# A nanobody against a UPF0033 domain

A lone tyrosine was the only aromatic residue in this binding site, sharing a set of strands with aliphatic, polar and charged side chains. The target was a UPF0033 domain-containing protein from Alphaproteobacteria, possibly one domain of it, and the binder was a 119-residue nanobody. All structures and binding outcomes here were computed, and none was tested by experiment.

Target sequence: MQKKIMNIINLSGEVCPMTFVKTRLAIEKINYGERIKVIFDSSEAEVNVPRSLKELNHKIIEINKLDQNNFYIIIEK

Starting nanobody: QVQLVESGGGLVQAGGTLKLSCAASGSIDGIFNMAWYRQAPGKQRELVASINSGEPNIYADSVKGRFTISKDNAENTLYLRMNSLKPEDTAVYYCKALRLYDDDVSLYWGQGTQVTVSS

The predicted pose of the binder on its target:
Amino acid sequence: MQKKIMNIINLSGEVCPMTFVKTRLAIEKINYGERIKVIFDSSEAEVNVPRSLKELNHKIIEINKLDQNNFYIIIEK
Amino acid sequence: QVQLVESGGGLVQAGGTLKLSCAASGSIDGIFNMAWYRQAPGKQRELVASINSGEPNIYADSVKGRFTISKDNAENTLYLRMNSLKPEDTAVYYCKALRLYDDDVSLYWGQGTQVTVSS
Repeated sequence: MQKKIMNIINLSGEVCPMTFVKTRLAIEKINYGERIKVIFDSSEAEVNVPRSLKELNHKIIEINKLDQNNFYIIIEK
Repeated sequence: QVQLVESGGGLVQAGGTLKLSCAASGSIDGIFNMAWYRQAPGKQRELVASINSGEPNIYADSVKGRFTISKDNAENTLYLRMNSLKPEDTAVYYCKALRLYDDDVSLYWGQGTQVTVSS
């Protein structure tokens, strides 16, 4: 049984547009079918990053809110 | 569960130095990020400095060159050494930890410690 491995990318402290730019770069480094978990500490990114990912047809698996300003997005390539 | 306890805040004159401590206890296995945030009255909480395993430390532009984040892994204590303090650094400083356990990410905050810098 093959273990599912999920990379974690912490983008706390980043602001737009670097939140999306770095998310795209992280997606580029993984293989098709692999997932990454990307962490943000900006409520602005909660709106902007998912919208930009959808516009480029990236697959969002889950958005999980940790508190008012902290969340993560699980993305599959 | 993780408990975070900050200490070391206080009143200091501009140009002074303070060292904040954040002791982590409880289920600390799996902590992969610790950070200092601050919140001044009427402002949003902002990142001050962050330490990630295997990554360079991150600092807010407003504190670069003046503040140093570090961690004592044997004591599980996060530090913030603050030099050349300015009145603009006045805020409640919070310790934050991110923990990974069983594919779940959990976020923990300390209660905060007040730093007041007088002119």

Numbering is sequential along each chain, without an antibody scheme. At the start, the nanobody's Phe32, Leu98, Leu100, Val105 and Leu107 lay against a largely hydrophobic target surface made of Ile8, Ile39, Leu66 and that tyrosine, Tyr72. Each mutant was built on and compared with the best design so far, the incumbent. Substitutions always refer to the nanobody.

## Ile58Lys

Ile58, in CDR2, only grazed the target's Ser12. The prediction classed Ile58Lys as affinity-enhancing, and it became the incumbent. Lysine hydrogen-bonded to the Ser12 backbone and formed a salt bridge with target Glu14. A long, positively charged side chain probably suited this polar loop better than a hydrocarbon did.

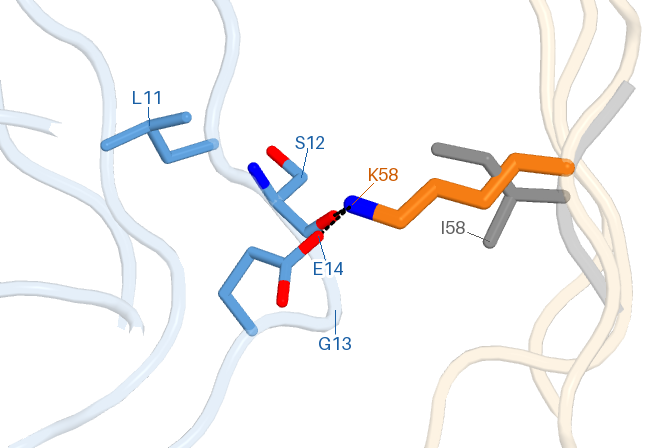
Ile58Lys beside target Ser12 and Glu14, with the old side chain gray, the new one orange and target residues blue. Here and below, any dashes link polar atoms that lie close in one sampled model; the description keeps to bonds found in a majority of the models.

## Asp103Ile + Leu107Ile

In CDR3, Asp103 made a backbone hydrogen bond with target Lys37, while Leu107 rested on target Leu66, Asp67 and Asn70. According to the prediction, this mutant bound far worse than the incumbent. No reliable complex emerged. Lost charge or added β-branching may have disturbed the loop, but the substitutions could not be separated.

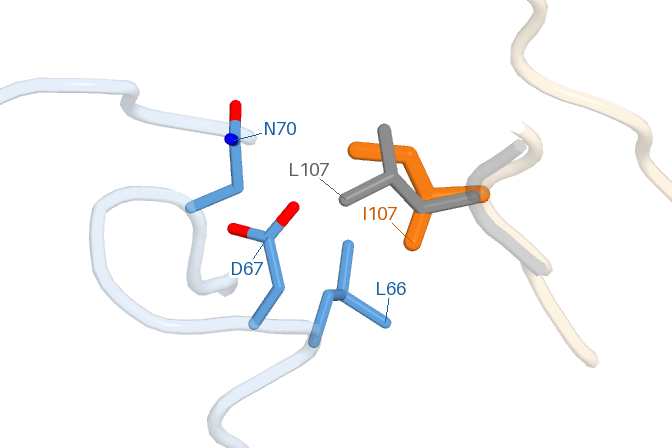
Leu107Ile with target Leu66, Asp67 and Asn70.

## Val105Leu + Leu107Val

Val105, also in CDR3, lay against target Ile39 and Tyr72, close to Leu107's patch. The pair seemed highly unfavorable to predicted binding. Leu105 additionally reached target Leu66, while the shorter Val107 lost target Asp67. Redistributing bulk may have spoiled a close fit, though neither substitution could be blamed individually.

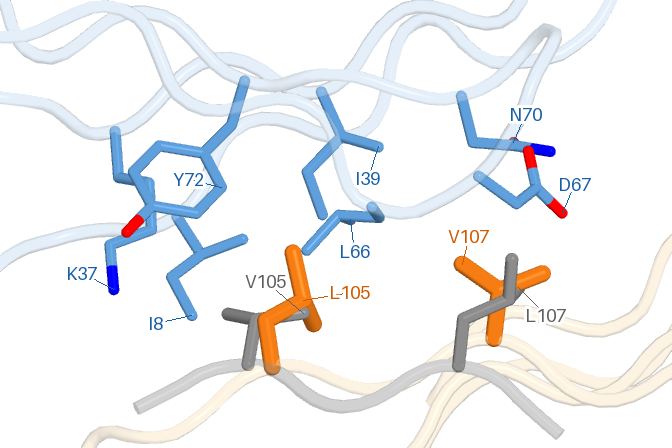
Val105Leu + Leu107Val with target Ile39, Leu66, Asp67 and Tyr72.

## Asn52Asp + Lys58Arg

In CDR2, Asn52 hydrogen-bonded to target Asn10, and Lys58 engaged target Ser12 and Glu14. The computed verdict was affinity-enhancing, so both substitutions were carried forward. Asp52 kept the hydrogen bond and added close contact with Asn10. Arg58 held the Ser12 backbone but lacked the salt bridge, and framework Tyr37 settled against target Asp41. A snugger polar fit was plausible, with the credit belonging to the pair.

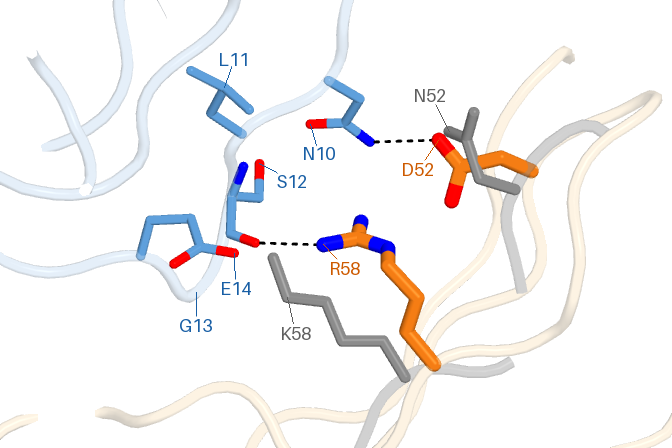
Asn52Asp + Lys58Arg with target Asn10, Ser12 and Glu14.

## Leu107Tyr

Leu107 now contacted target Leu66 and Asn70. The tyrosine variant was predicted to bind much less well than the incumbent. It could not be placed with confidence, perhaps because a rigid ring was too large for the space.

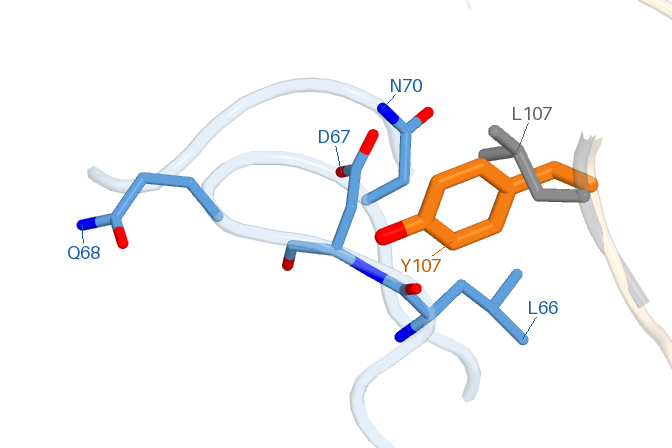
Leu107Tyr laid onto the earlier design's pose, near target Leu66, Asp67 and Asn70.

## Arg58Tyr

Arg58 hydrogen-bonded to the backbone of target Ser12. In the model, tyrosine here appeared very damaging to binding. It merely brushed target Gly13, and gains elsewhere, including a salt bridge from nanobody Asp103 to target Lys37, did not compensate. The loop seemed to prefer a flexible, cationic hydrogen-bond donor.

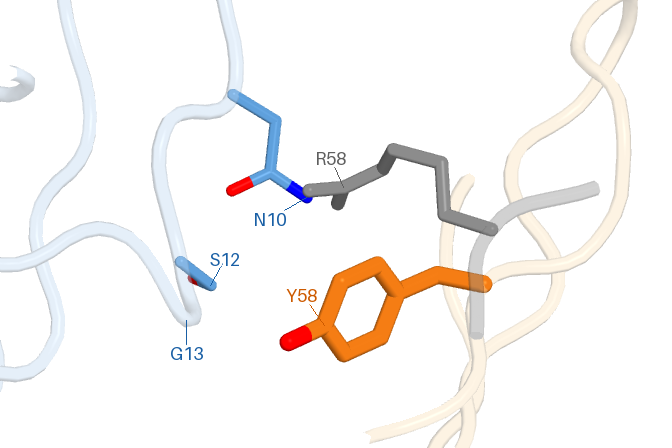
Arg58Tyr with target Ser12 and Gly13.

## Phe32His

Phe32, in CDR1, covered target Ile8 and Ile39. Phe32His was predicted to be strongly affinity-reducing. No dependable binding arrangement was found. Histidine's smaller, polar ring was presumably a poor partner for isoleucines, which offer no side-chain hydrogen bonds.

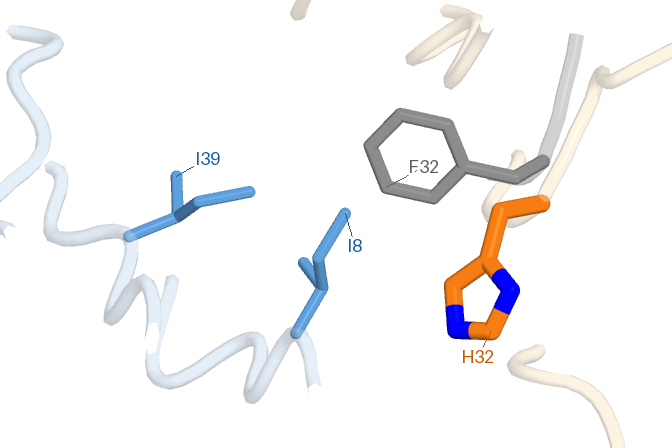
Phe32His with target Ile8 and Ile39.

## Arg58Ile + Val105Pro

Arg58 held the target's Ser12 backbone, and Val105 now touched target Lys37, Leu66 and Tyr72. By the prediction, this mutant bound far more weakly than the incumbent. The nanobody shifted, with Pro105 against target Ile39 and Tyr72 and Ile58 lacking a steady partner. Both the lost hydrogen bond and proline's backbone constraints could have contributed.

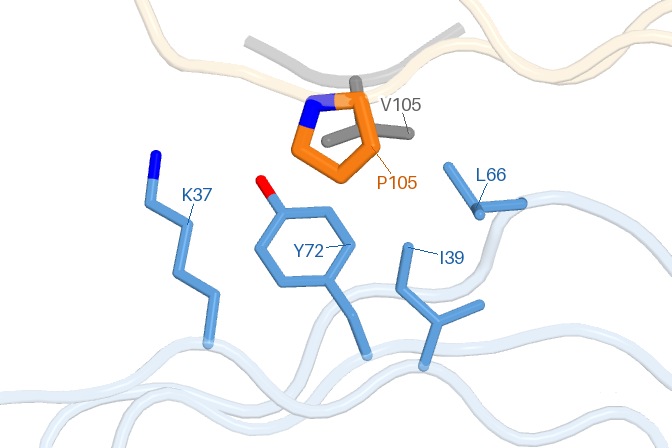
Val105Pro with target Lys37, Ile39, Leu66 and Tyr72.

## Lys96Phe

Lys96, at the base of CDR3, hydrogen-bonded to target Asn70. Phenylalanine there seemed very unfavorable to modelled binding. The complex became uncertain, probably because a bulky ring unable to donate that bond had entered polar surroundings.

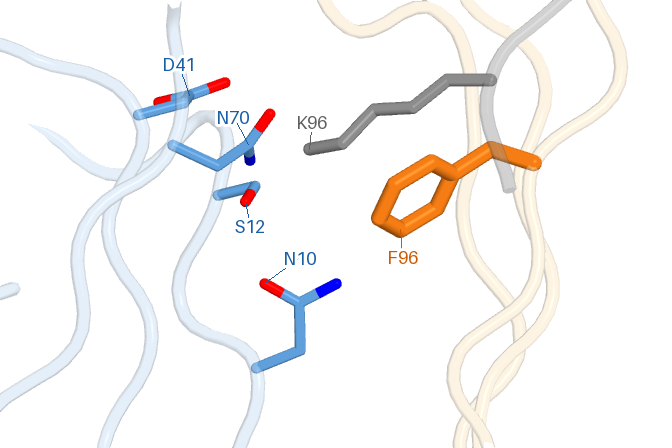
Lys96Phe with target Asp41 and Asn70.

## Asn33Asp

Asn33, in CDR1, made only glancing contact with target Asn10. The computed effect of Asn33Asp was a large loss of affinity. Yet Asp33 hydrogen-bonded to Asn10, and nanobody Arg58 gained a salt bridge with target Glu14. These contacts did not explain the result, although partly burying a charge can cost more than a hydrogen bond repays.

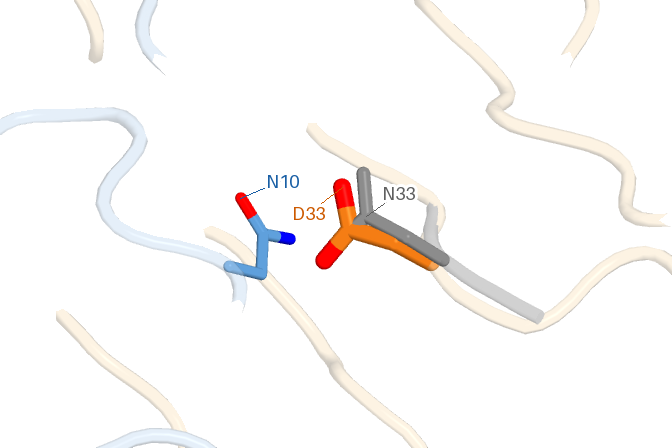
Asn33Asp beside target Asn10.

## Asp52Thr

Asp52 both hydrogen-bonded to and pressed against target Asn10. The threonine variant was predicted to bind worse than the incumbent. It kept the bond but lost the close packing, while nanobody Arg58 picked up contacts with target Gly13 and Glu14. Evidently a hydrogen bond alone did not reproduce what aspartate offered.

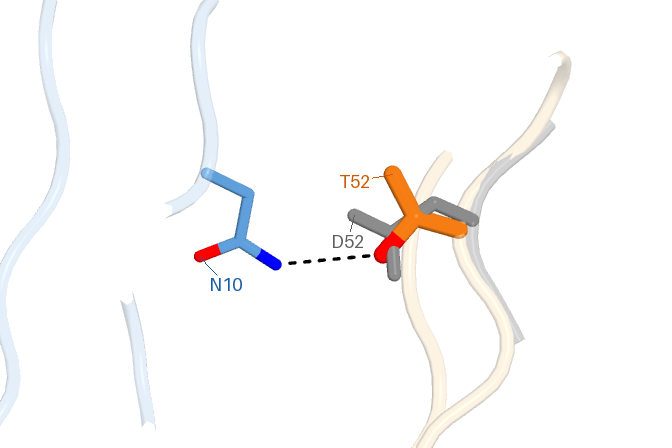
Asp52Thr beside target Asn10.

## Asn33Leu

Asn33 still sat at the fringe of target Asn10. Leucine in its place looked unfavorable to predicted binding. It touched Asn10 just as lightly, and nanobody Arg58 paired with target Glu14 but approached the similarly charged target Lys22. That repulsion may have contributed, though the cause remained unclear.

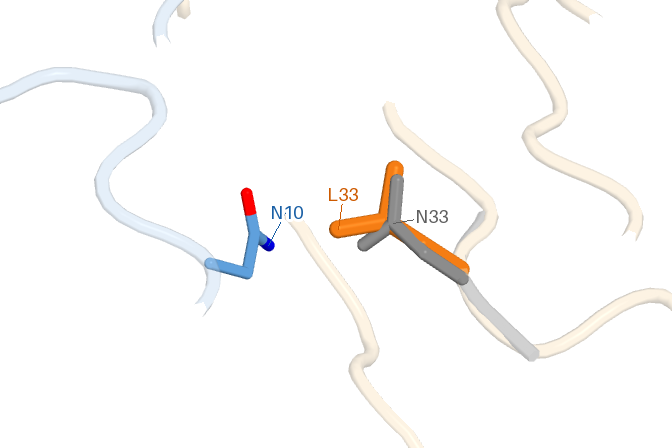
Asn33Leu beside target Asn10.

## Phe32Leu

Phe32 spanned target Ile8 and Ile39. The prediction marked Phe32Leu as sharply affinity-reducing. As with histidine, no trustworthy complex resulted. Hydrophobicity alone therefore seemed insufficient, and the patch probably needed a broad, nonpolar ring.

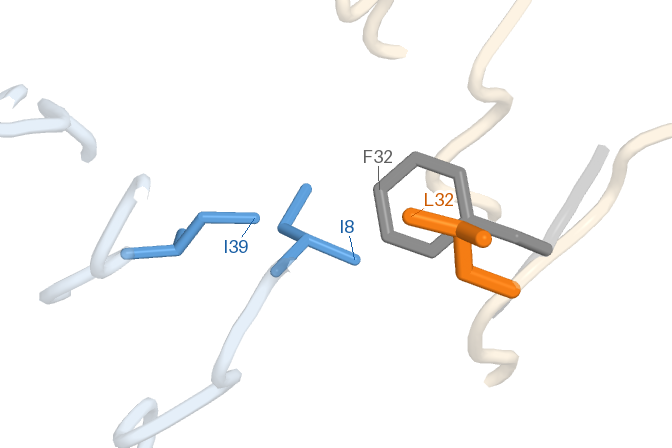
Phe32Leu with target Ile8 and Ile39.

## Leu98Pro

Leu98, in CDR3, rested on target Ile39. This mutant was expected from the model to bind far worse than the incumbent. Its placement was unresolved. Proline has less reach and no backbone NH, so it may have both uncovered Ile39 and distorted the loop.

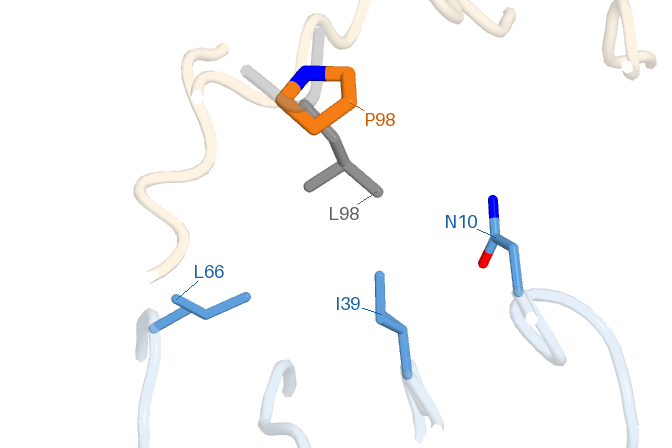
Leu98Pro laid onto the earlier design's pose, near target Ile39 and Leu66.

## Asn33His + Leu107Tyr

Asn33 skimmed target Asn10, while Leu107 sat on target Leu66 and Asn70. Together the substitutions seemed severely detrimental to predicted binding. No convincing complex formed. Leu107Tyr alone had done the same, so little could be learned about histidine except that it provided no rescue.

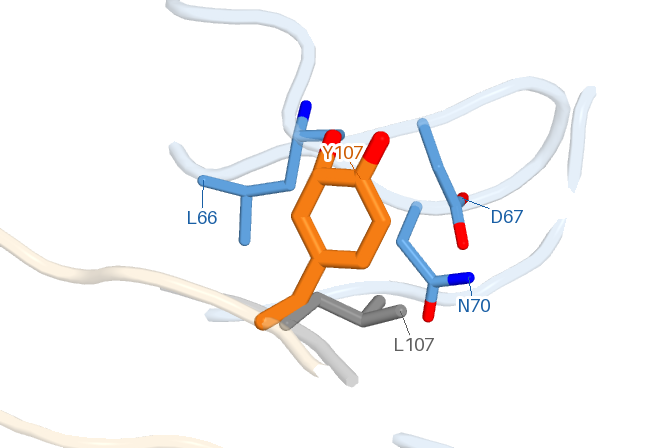
Leu107Tyr with target Leu66, Asp67 and Asn70.

## Leu107Glu

Leu107 supplied a nonpolar contact for target Leu66 and also touched Asn70. Glutamate was computed to be strongly affinity-reducing. The binding mode was again uncertain. A carboxylate would likely be unwelcome against Leu66 and near the target's acidic Asp67.

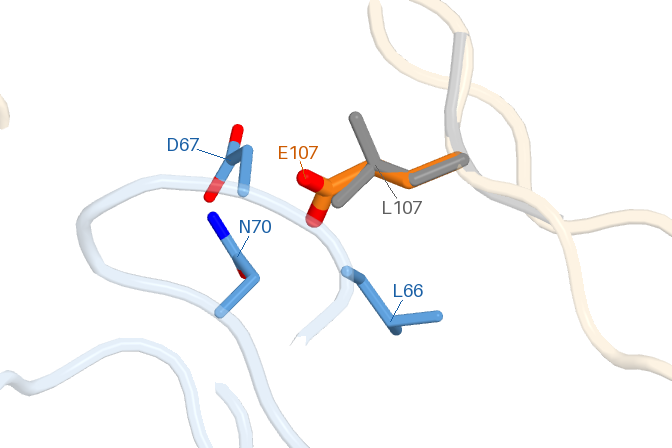
Leu107Glu laid onto the earlier design's pose, near target Leu66, Asp67 and Asn70.

## Lys96Thr + Leu107Arg

Lys96 and Leu107 both met target Asn70, with the leucine also covering Leu66. According to the prediction, the mutant bound much worse than the incumbent. It had no well-defined placement. Threonine may have been too short for the hydrogen bond and arginine too polar for Leu66, but neither was tested alone.

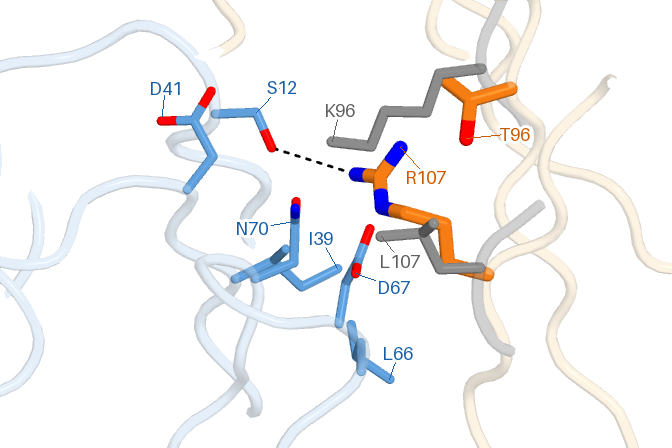
Lys96Thr + Leu107Arg with target Leu66, Asp67 and Asn70.

## Asp104Arg

Asp104, in CDR3, had no lasting contact with the target. Arginine there appeared favorable to predicted binding, and the mutant became the incumbent. Arg104 formed a salt bridge with target Glu62, so the charge reversal plausibly turned an idle residue into a complementary one. Farther away, nanobody Phe32 gained target Ile5, and nanobody Met34 and Ile51 met target Met1.

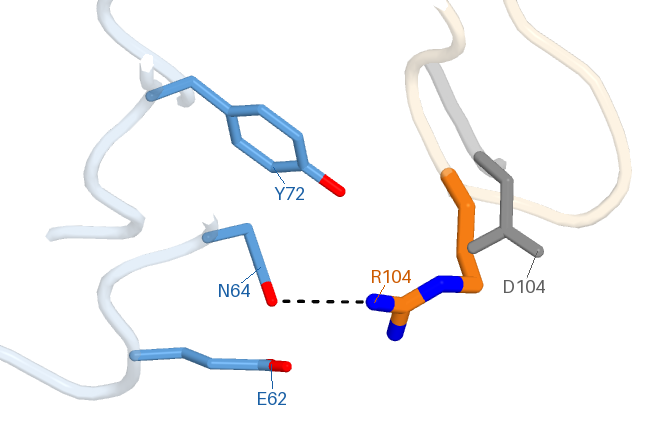
Asp104Arg with target Glu62, Asn64 and Tyr72.

## Asp52His

In the new incumbent, Asp52 hydrogen-bonded to target Asn10. The predicted label for Asp52His was affinity-reducing. Histidine kept the bond and packed against Asn10, and nanobody Arg58 reached that residue's backbone. However, nanobody Phe32, Ile51 and Glu55 lost target Ile5, Met1 and Lys4, respectively. The larger ring may have upset the fit with the target's N-terminus.

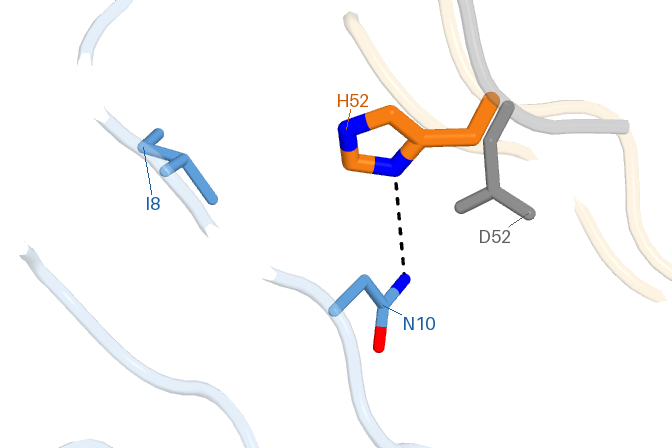
Asp52His with target Ile8 and Asn10.

## What the predictions favored

The best design was Asn52Asp + Ile58Arg + Asp104Arg. Its modelled interface was confident, and it was predicted to bind far better than the starting nanobody.

Final nanobody: QVQLVESGGGLVQAGGTLKLSCAASGSIDGIFNMAWYRQAPGKQRELVASIDSGEPNRYADSVKGRFTISKDNAENTLYLRMNSLKPEDTAVYYCKALRLYDDRVSLYWGQGTQVTVSS

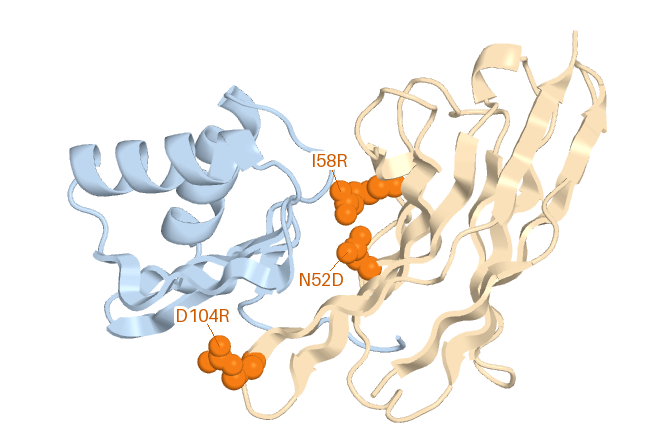
The final complex, with the target pale blue, the nanobody pale orange and side chains that differ from the start as orange spheres.

The predictions favored preserving the hydrophobic center. On the nanobody, this meant Phe32 over target Ile8 and Ile39, Leu98 on Ile39, Val105 on Tyr72 and Leu107 on Leu66. Every mutant that altered these positions fared far worse, although Val105 was never changed alone. Nanobody Leu100 on target Ile8, and framework Tyr37 and Trp109 bonding to target Asp41 and Asp67, persisted but went untested.

The predicted gains came from the polar rim. The target's Ser12 loop favored lysine or arginine at nanobody position 58, and its Glu62 favored arginine at 104. Target Asn10 was better served by aspartate at 52 than by threonine or histidine, and target Asn70 by the long donor Lys96. Nanobody Asn33 was best left alone despite its faint contact.

The predictions argued against smaller or polar replacements for the nanobody's Phe32, rings or charges at 107, proline at 98, and trading the cationic side chains at 58 and 96 for neutral ones.